# An antibody Fv against ribosomal protein bS18

A glutamate in a target loop stands out at this site, with residues from both antibody chains gathered around it. The target is small ribosomal subunit protein bS18 from a Candidatus Levybacteria bacterium. All structures and binding effects described here are computed, and none has been measured.

Target sequence: MKKKQFKRPARKISVPKECYFCKEEKEPWYSDVASLQKFVTDRGKIVGRLRNGLCARHQRRLTFAIKHARIIALMPYTQRD

Starting antibody: VH: QVQLQQSDAELVKPGASVKISCKASGYNFTQYYMHWAKQKPEQGLEWIGYIRIYDLDTKYNEKFKGKATLTADKSSSTAYMQLNSLTSEDSAVYFCKRGTDYHWGQGTTLTVSS VL: DIQMTQSPASLSVSVGETVTITCRASENANGKIAWYQQKQGKSPQLLVYAADTRADGVPSRFSGSGSGTQYSLKINSLQSEDFGSYYCQHDYDGILTFGGGTRLEIK

Computed backbone of the complex, before any changes:
Amino acid sequence: MKKKQFKRPARKISVPKECYFCKEEKEPWYSDVASLQKFVTDRGKIVGRLRNGLCARHQRRLTFAIKHARIIALMPYTQRD
Amino acid sequence: QVQLQQSDAELVKPGASVKISCKASGYNFTQYYMHWAKQKPEQGLEWIGYIRIYDLDTKYNEKFKGKATLTADKSSSTAYMQLNSLTSEDSAVYFCKRGTDYHWGQGTTLTVSS
Amino acid sequence: DIQMTQSPASLSVSVGETVTITCRASENANGKIAWYQQKQGKSPQLLVYAADTRADGVPSRFSGSGSGTQYSLKINSLQSEDFGSYYCQHDYDGILTFGGGTRLEIK
């Protein structure tokens, strides 16, 4: 029953009110793995704008930076089951 | 280590223009914004504007629009501020400052003397 | 744009005293306040950021506090090397606003 499944604590979805990269006054960069990791899931998928609060410009640049980091093996590709 | 090395002091005549440089080292210059600030003798700090080095986009304090022009050269890791139509009110120390990481250049003293 | 009103403009105090400098923001600054120390002829040096986080290497006698529109820098047990000027700074969306400064003079 769906109501019984909520016995696990529901995770509050917290969407940042400010774009992280605008706030930090820096660009997504492939070598800045610590910053990029904030925007991937534990399976390595890139988090979308609705959940990460990034502006459109920084979402595009984040995606590019993560893909670059994957190519040079600083970050893993998406995990598959 | 992060370093911001500014150009030497300038003594110029009213009406001239000057270009102050800020050479960055010890970090990825293109990744960060560069801010500029003005400090007149015995007065506080004023924000002039910033340049986003990645795409060279700029934002200015309205007070300095038309007075200051911010540029950068990615290949030399150097940010520039040009000040036009100088008057004695432009005599000050000018600082460059990296983003929110709070690193400041050493300052460049500009003296506009008739 | 947010305006920062810093007080006092100057202070004369003795070594060992406790000093509090305040900045009032014209609207909610959301804790985006930094404090700087500036010695004559030098660039500003960071003391506190994010309202209450002391920068690396800054002595524990410096502390920041506040929220909303009211922010303070406190210097406990003042040392002779603490004289100089102090500034608060707000940063929002790349726009920087500085307080008017406080000159701290040692008696």
């Amino acid at each position: 029953m769906k109501k019984k499944q909520f016995k696990r604590p529901a995770r509050k979805i917290s969407v940042p009110k400010e774009c992280y990269f605008c706030k930090e006054e820096k660009e997504p960069w492939y070598s800045d793995v610590a910053s990029l990791q904030k925007f991937v899931t534990d399976r390595g998928k890139i988090v979308g704008r609705l959940r990460n609060g990034l502006c459109a410009r920084h979402q595009r640049r984040l995606t590019f930076a993560i893909k670059h980091a994957r190519i040079i093996a600083l970050m893993p590709y998406t995990q598959r089951d | 280590q992060v370093q911001l090395q500014q150009s030497d002091a300038e003594l110029v005549k009213p009406g001239a223009s000057v270009k102050i440089s800020c050479k960055a080292s010890g970090y990825n210059f293109t990744q960060y914004y560069m801010h500029w600030a003005k400090q007149k003798p015995e007065q506080g700090l004023e924000w002039i504007g910033y340049i986003r080095i990645y795409d060279l986009d700029t934002k200015y304090n309205e007070k300095f629009k038309g007075k200051a022009t911010l540029t950068a050269d990615k290949s030399s890791s150097t940010a520039y501020m040009q000040l036009n139509s100088l008057t004695s009110e432009d005599s000050a120390v000018y600082f460059c400052k990296r983003g929110t990481d709070y690193h400041w250049g050493q300052g460049t003293t500009l003296t506009v003397s008739s | 744009d947010i305006q920062m009103t810093q007080s006092p403009a100057s202070l004369s105090v003795s070594v060992g005293e406790t000093v509090t400098i305040t900045c009032r923001a014209s609207e909610n600054a959301n804790g985006k306040i930094a404090w700087y120390q500036q010695k004559q002829g030098k660039s500003p040096q960071l003391l506190v950021y994010a309202a209450d986080t002391r920068a690396d290497g800054v002595p524990s006698r410096f502390s920041g506090s506040g929220s909303g529109t009211q922010y303070s820098l406190k210097i406990n047990s003042l040392q002779s090397e603490d004289f100089g000027s102090y500034y608060c700074q707000h940063d929002y969306d790349g726009i920087l606003t500085f307080g008017g400064g406080t000159r701290l003079e040692i008696k």

That glutamate is Glu25. Antibody residues are marked HC (heavy chain) or LC (light chain) and numbered sequentially along each chain; unmarked residues are the target's. Each trial is compared with the reference, the best design so far.

## The heavy-chain loops along Glu24 to Asp32

What happens on changing HC Gln31 to Trp? The glutamine hydrogen-bonds to Asp32 and the Glu27 backbone, and rests against Glu27 and Trp29. Predicted affinity falls sharply. No reliable pose emerges, perhaps because the bulky indole cannot reproduce the amide's bonds.

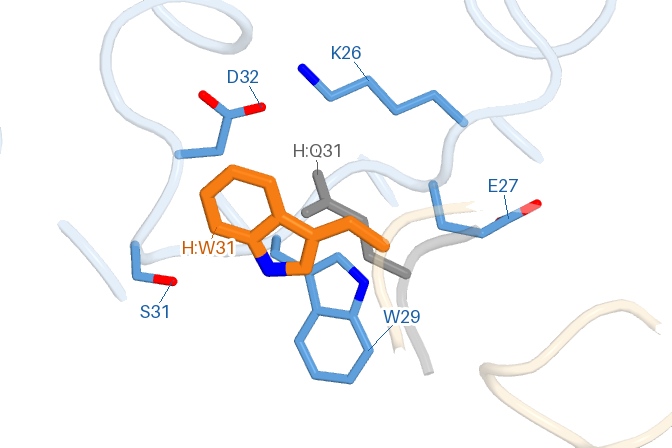
HC Gln31 to Trp near Glu27, Trp29 and Asp32, with the old side chain gray, the new one orange and target residues blue. Each close-up shows one of several predicted models, with close polar atoms joined by dashes; the text goes by what most predictions agree on, which may be fewer bonds.

How do HC Asp55 to Glu and HC Thr100 to Phe fare together? The aspartate grazes Arg57 and Arg61, while the threonine bonds to the Glu24 backbone and touches Glu25. The pair comes out behind in the prediction. HC Glu55 forms salt bridges with both arginines, and HC Phe100 lies against Glu24, its backbone bonding to Glu25. The ring may suit this acidic spot poorly, but the two effects cannot be separated.

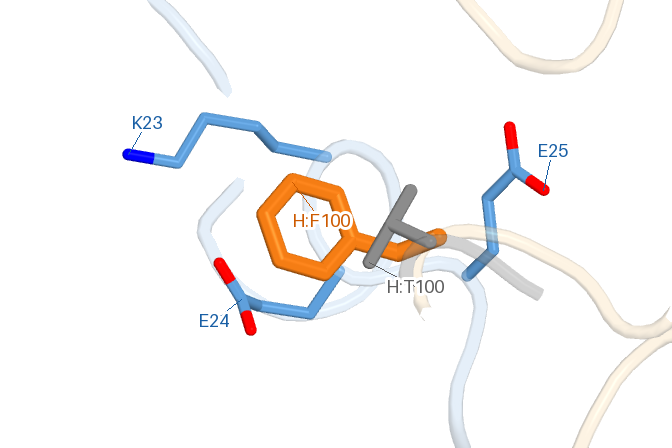
HC Thr100 to Phe beside Lys23, Glu24 and Glu25.

What about HC Tyr32 to Asn, where the ring lies against Lys26? This design lands far behind in the prediction. Its placement is uncertain; a short amide probably cannot replace the broad surface that tyrosine offers the lysine.

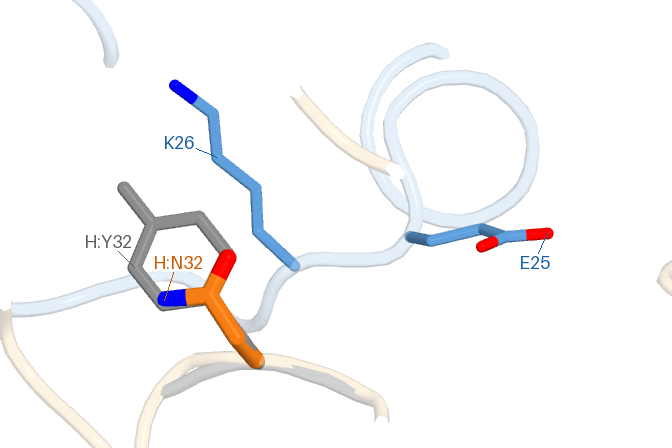
HC Tyr32 to Asn beside Glu25 and Lys26.

And HC Tyr32 to Lys, at the same contact with Lys26? Predicted affinity again drops steeply. The model settles on no dependable arrangement, plausibly because the ring is gone and two positive charges would be neighbors.

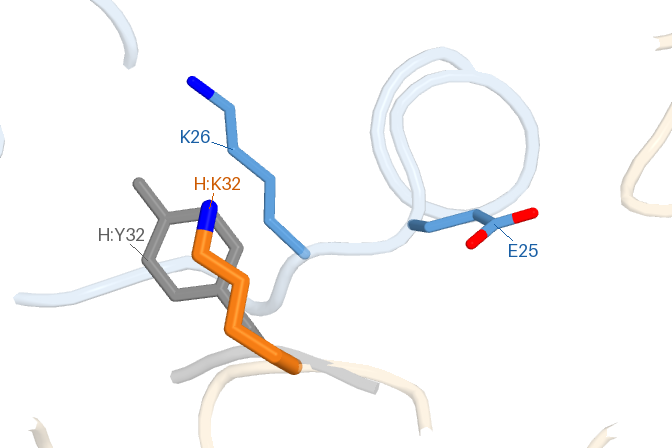
HC Tyr32 to Lys near Glu25 and Lys26.

What does HC Gln31 to Arg do at the position touching Glu27, Trp29 and Asp32? The prediction puts it far behind. No trustworthy pose results, despite the acids nearby. As with tryptophan, glutamine's size and bonding pattern seem hard to replace.

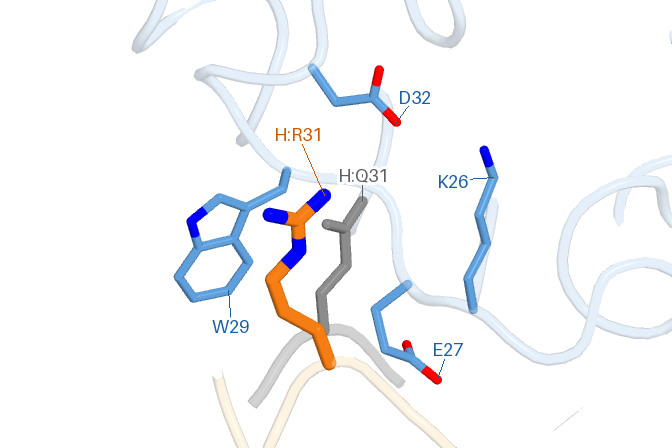
HC Gln31 to Arg among Lys26, Glu27, Trp29 and Asp32.

## The surroundings of Glu25

How does HC Tyr33 to His compare? The tyrosine covers Glu25, and their backbones share a hydrogen bond. Predicted affinity falls. Histidine keeps both interactions, so the contacts offer no explanation, though its smaller ring may cover less surface.

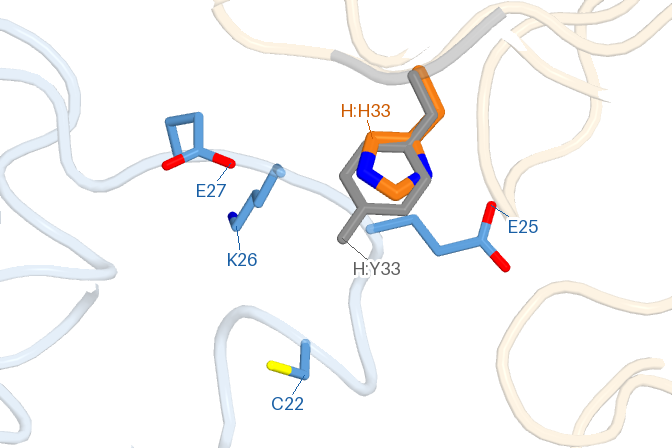
HC Tyr33 to His beside Cys22, Glu25, Lys26 and Glu27.

What comes of pairing HC Tyr33 to Trp with LC Gly94 to Ser? The tyrosine holds Glu25 as just described, while the glycine hardly reaches it. The pair comes out ahead in the prediction, and both mutations enter the reference. HC Trp33 keeps the old contacts and adds a hydrogen bond to Glu27. LC Ser94 bonds to Glu25, and HC His35 now presses against that glutamate too. Either new bond could help.

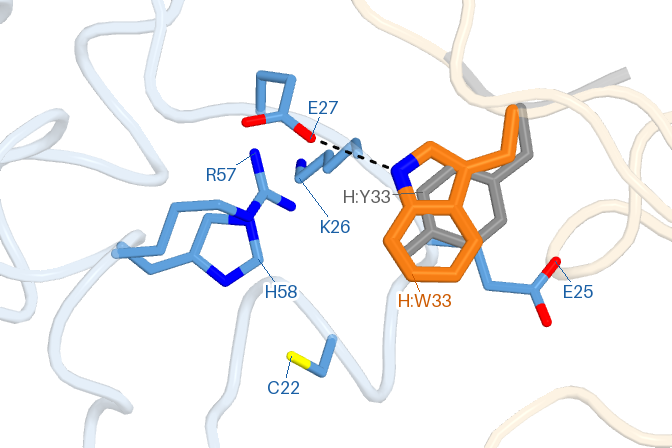
HC Tyr33 to Trp with Cys22, Glu25, Glu27, Arg57 and His58.

What follows from HC Tyr32 to His together with HC Gly99 to Trp? The tyrosine rests on Lys26, and the glycine only brushes Glu25. Predicted affinity falls a long way. HC His32 still meets Lys26 and HC Trp99 leans on Glu25, but HC Trp33 loses its bond to Glu27. Crowding or the loss of tyrosine could be responsible.

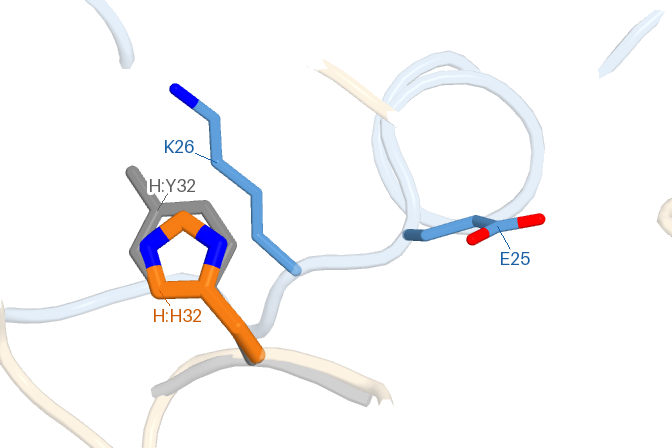
HC Tyr32 to His next to Glu25 and Lys26.

Does the reversal, HC Trp33 to Tyr, matter? The indole covers Glu25 and bonds to Glu27. Predicted affinity holds about level, and the tryptophan stays. Tyrosine lacks the Glu27 bond but keeps the Glu25 contacts, while LC Ser94 also nestles against Glu25. This suggests that the serine supplied most of the earlier gain.

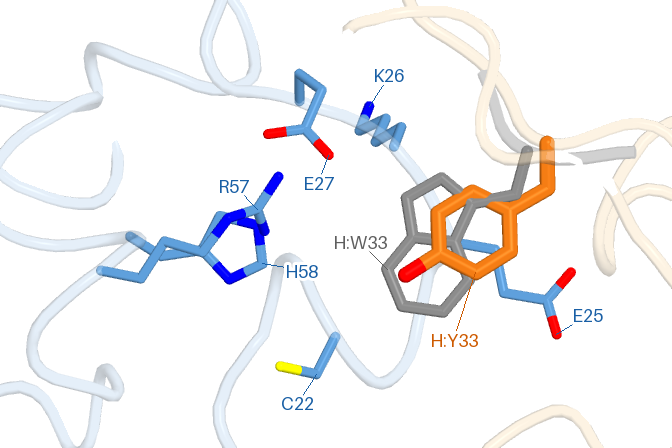
HC Trp33 to Tyr with Cys22, Glu25, Glu27, Arg57 and His58.

What is the effect of HC Thr100 to Gly? The threonine bonds to the Glu24 backbone and touches Glu25. Predicted affinity rises, and the glycine joins the reference. Its backbone bonds to Glu25, and HC Gln31 picks up a contact with Lys26. HC Phe100 made a backbone bond to Glu25 too, so the benefit may lie in the room or flexibility that glycine provides.

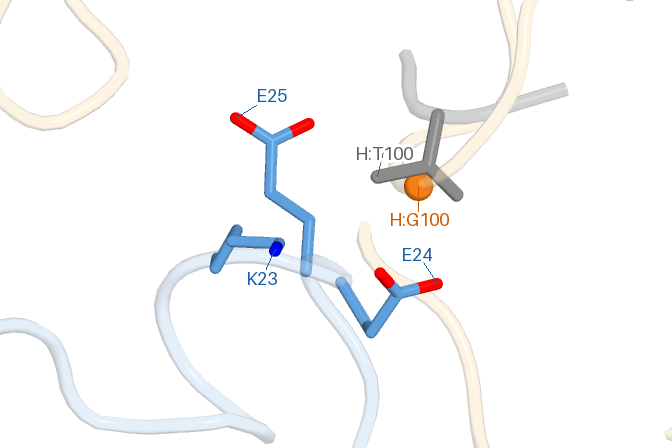
HC Thr100 to Gly beside Lys23, Glu24 and Glu25.

## CDR-H2 and the helix arginines

Where does HC Arg52 to Asn lead? The arginine sits against Arg57, one positive charge beside another. The mutation comes out ahead in the prediction and is carried forward. HC Asn52 hydrogen-bonds to Glu27, and HC Asp55 gains a salt bridge to Arg57 and contact with Arg61, although HC Gln31 leaves Lys26. Removing the repulsion probably lets this loop settle against the basic helix.

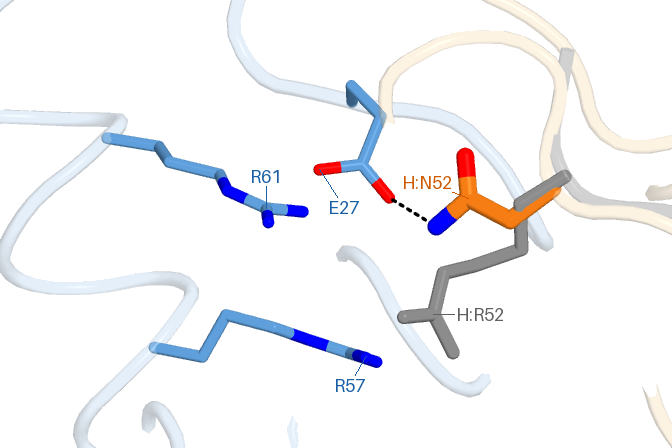
HC Arg52 to Asn among Glu27, Arg57 and Arg61.

## The acidic and basic sides of the site

How does HC His35 to Tyr fare? The histidine touches Glu25 and hydrogen-bonds to it. The variant comes out behind in the prediction. Tyrosine makes both contacts, but LC Ser94 loses its hold on Glu25. The longer side chain may disturb the fit around the carboxylate.

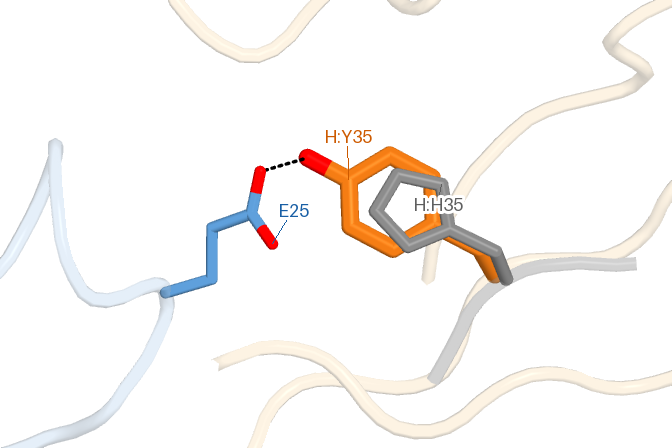
HC His35 to Tyr beside Glu25.

What about LC Asp91 to His, where the aspartate's negative charge lies close to Glu25? Predicted affinity barely moves, so the reference stands. LC His91 touches and bonds to Glu25 while LC Ser94 lets go, perhaps just trading one partner for another.

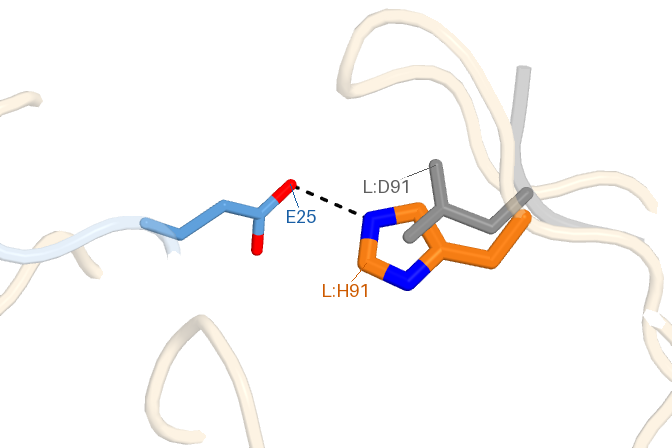
LC Asp91 to His beside Glu25.

What changes with HC Asp57 to Tyr? The aspartate forms a salt bridge with the target's Arg57. The prediction is roughly a tie, and the aspartate stays. Tyrosine finds no lasting contact, HC Asp55 loses its bridge to Arg57, and LC Ser94 sits less snugly on Glu25. A new backbone bond between HC Gly100 and Glu24 may compensate.

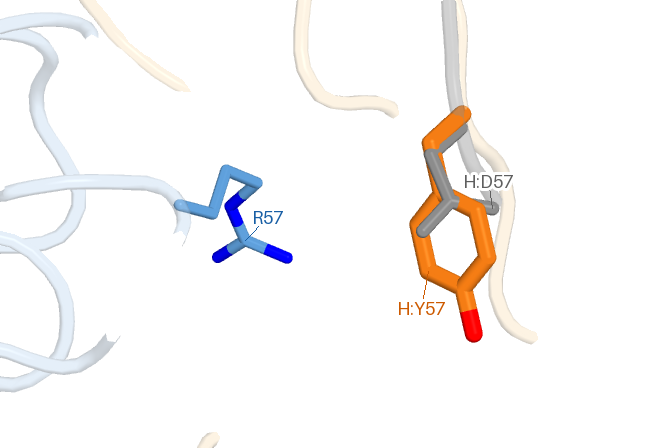
HC Asp57 to Tyr near the target's Arg57.

What does LC Asp91 to Lys do, reversing the charge next to Glu25? Predicted affinity is essentially unchanged, and the mutation is not kept. The lysine lies against Glu25 and forms a salt bridge with it. The cost of stripping water from the charges may cancel the attraction.

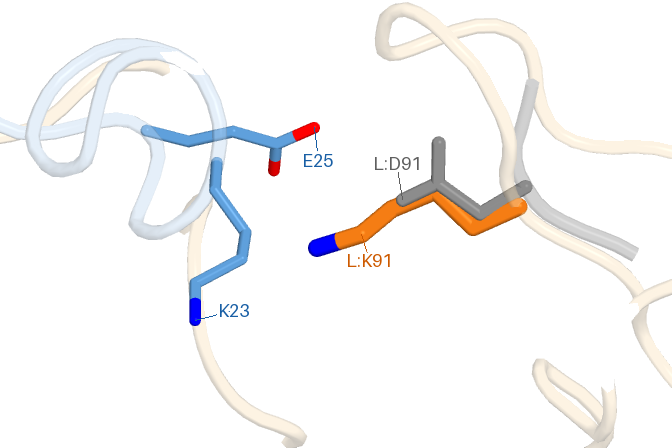
LC Asp91 to Lys near Lys23 and Glu25.

How does HC Tyr32 to Asp work out at the ring's contact with Lys26? The design finishes far behind in the prediction. It cannot be placed with confidence, which suggests that an opposite charge is no substitute for the tyrosine's surface.

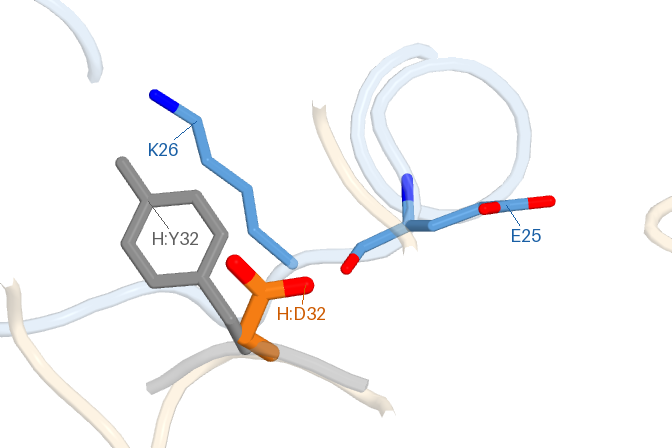
HC Tyr32 to Asp, laid onto the reference's pose, beside Glu25 and Lys26.

## What this target wants

The best design carries HC Tyr33 to Trp, HC Arg52 to Asn, HC Thr100 to Gly and LC Gly94 to Ser. It comes out far ahead of the start in the prediction, with a confidently modelled interface.

Its sequence: VH: QVQLQQSDAELVKPGASVKISCKASGYNFTQYWMHWAKQKPEQGLEWIGYINIYDLDTKYNEKFKGKATLTADKSSSTAYMQLNSLTSEDSAVYFCKRGGDYHWGQGTTLTVSS VL: DIQMTQSPASLSVSVGETVTITCRASENANGKIAWYQQKQGKSPQLLVYAADTRADGVPSRFSGSGSGTQYSLKINSLQSEDFGSYYCQHDYDSILTFGGGTRLEIK

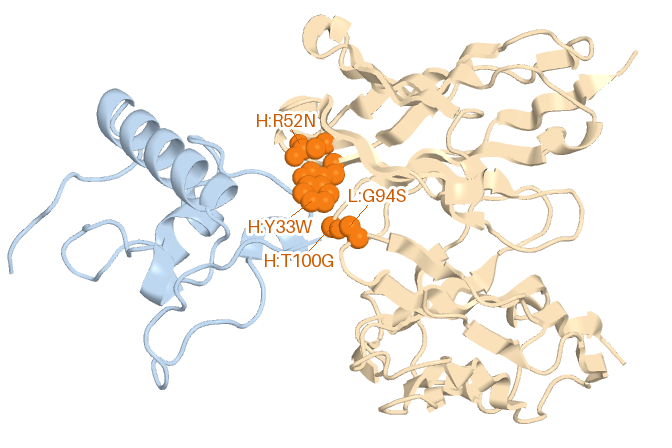
The whole complex, with the target pale blue, the antibody pale orange and side chains that differ from the start as orange spheres.

Around Glu25, the predictions favor compact hydrogen-bond donors, HC His35 and LC Ser94, with glycine at HC 100 and a large aromatic ring, Trp or Tyr, at HC 33. Along the rest of that loop, they favor keeping HC Gln31 against Glu27, Trp29 and Asp32, and HC Tyr32 against Lys26.

Near Arg57 and Arg61, they favor a neutral, polar asparagine at HC 52. HC Asp55 and HC Asp57 supply salt bridges there, though the latter appears replaceable. HC Tyr54 against Trp29 and Arg61, and LC Lys32 paired with Glu18, also contribute contacts but were never varied.

The predictions argue against replacing HC Gln31 or HC Tyr32, shrinking HC 33 to histidine, enlarging HC 35 to tyrosine, or keeping arginine at HC 52. Extra contacts alone are a poor guide: even a new salt bridge from LC 91 to Glu25 brings no predicted gain.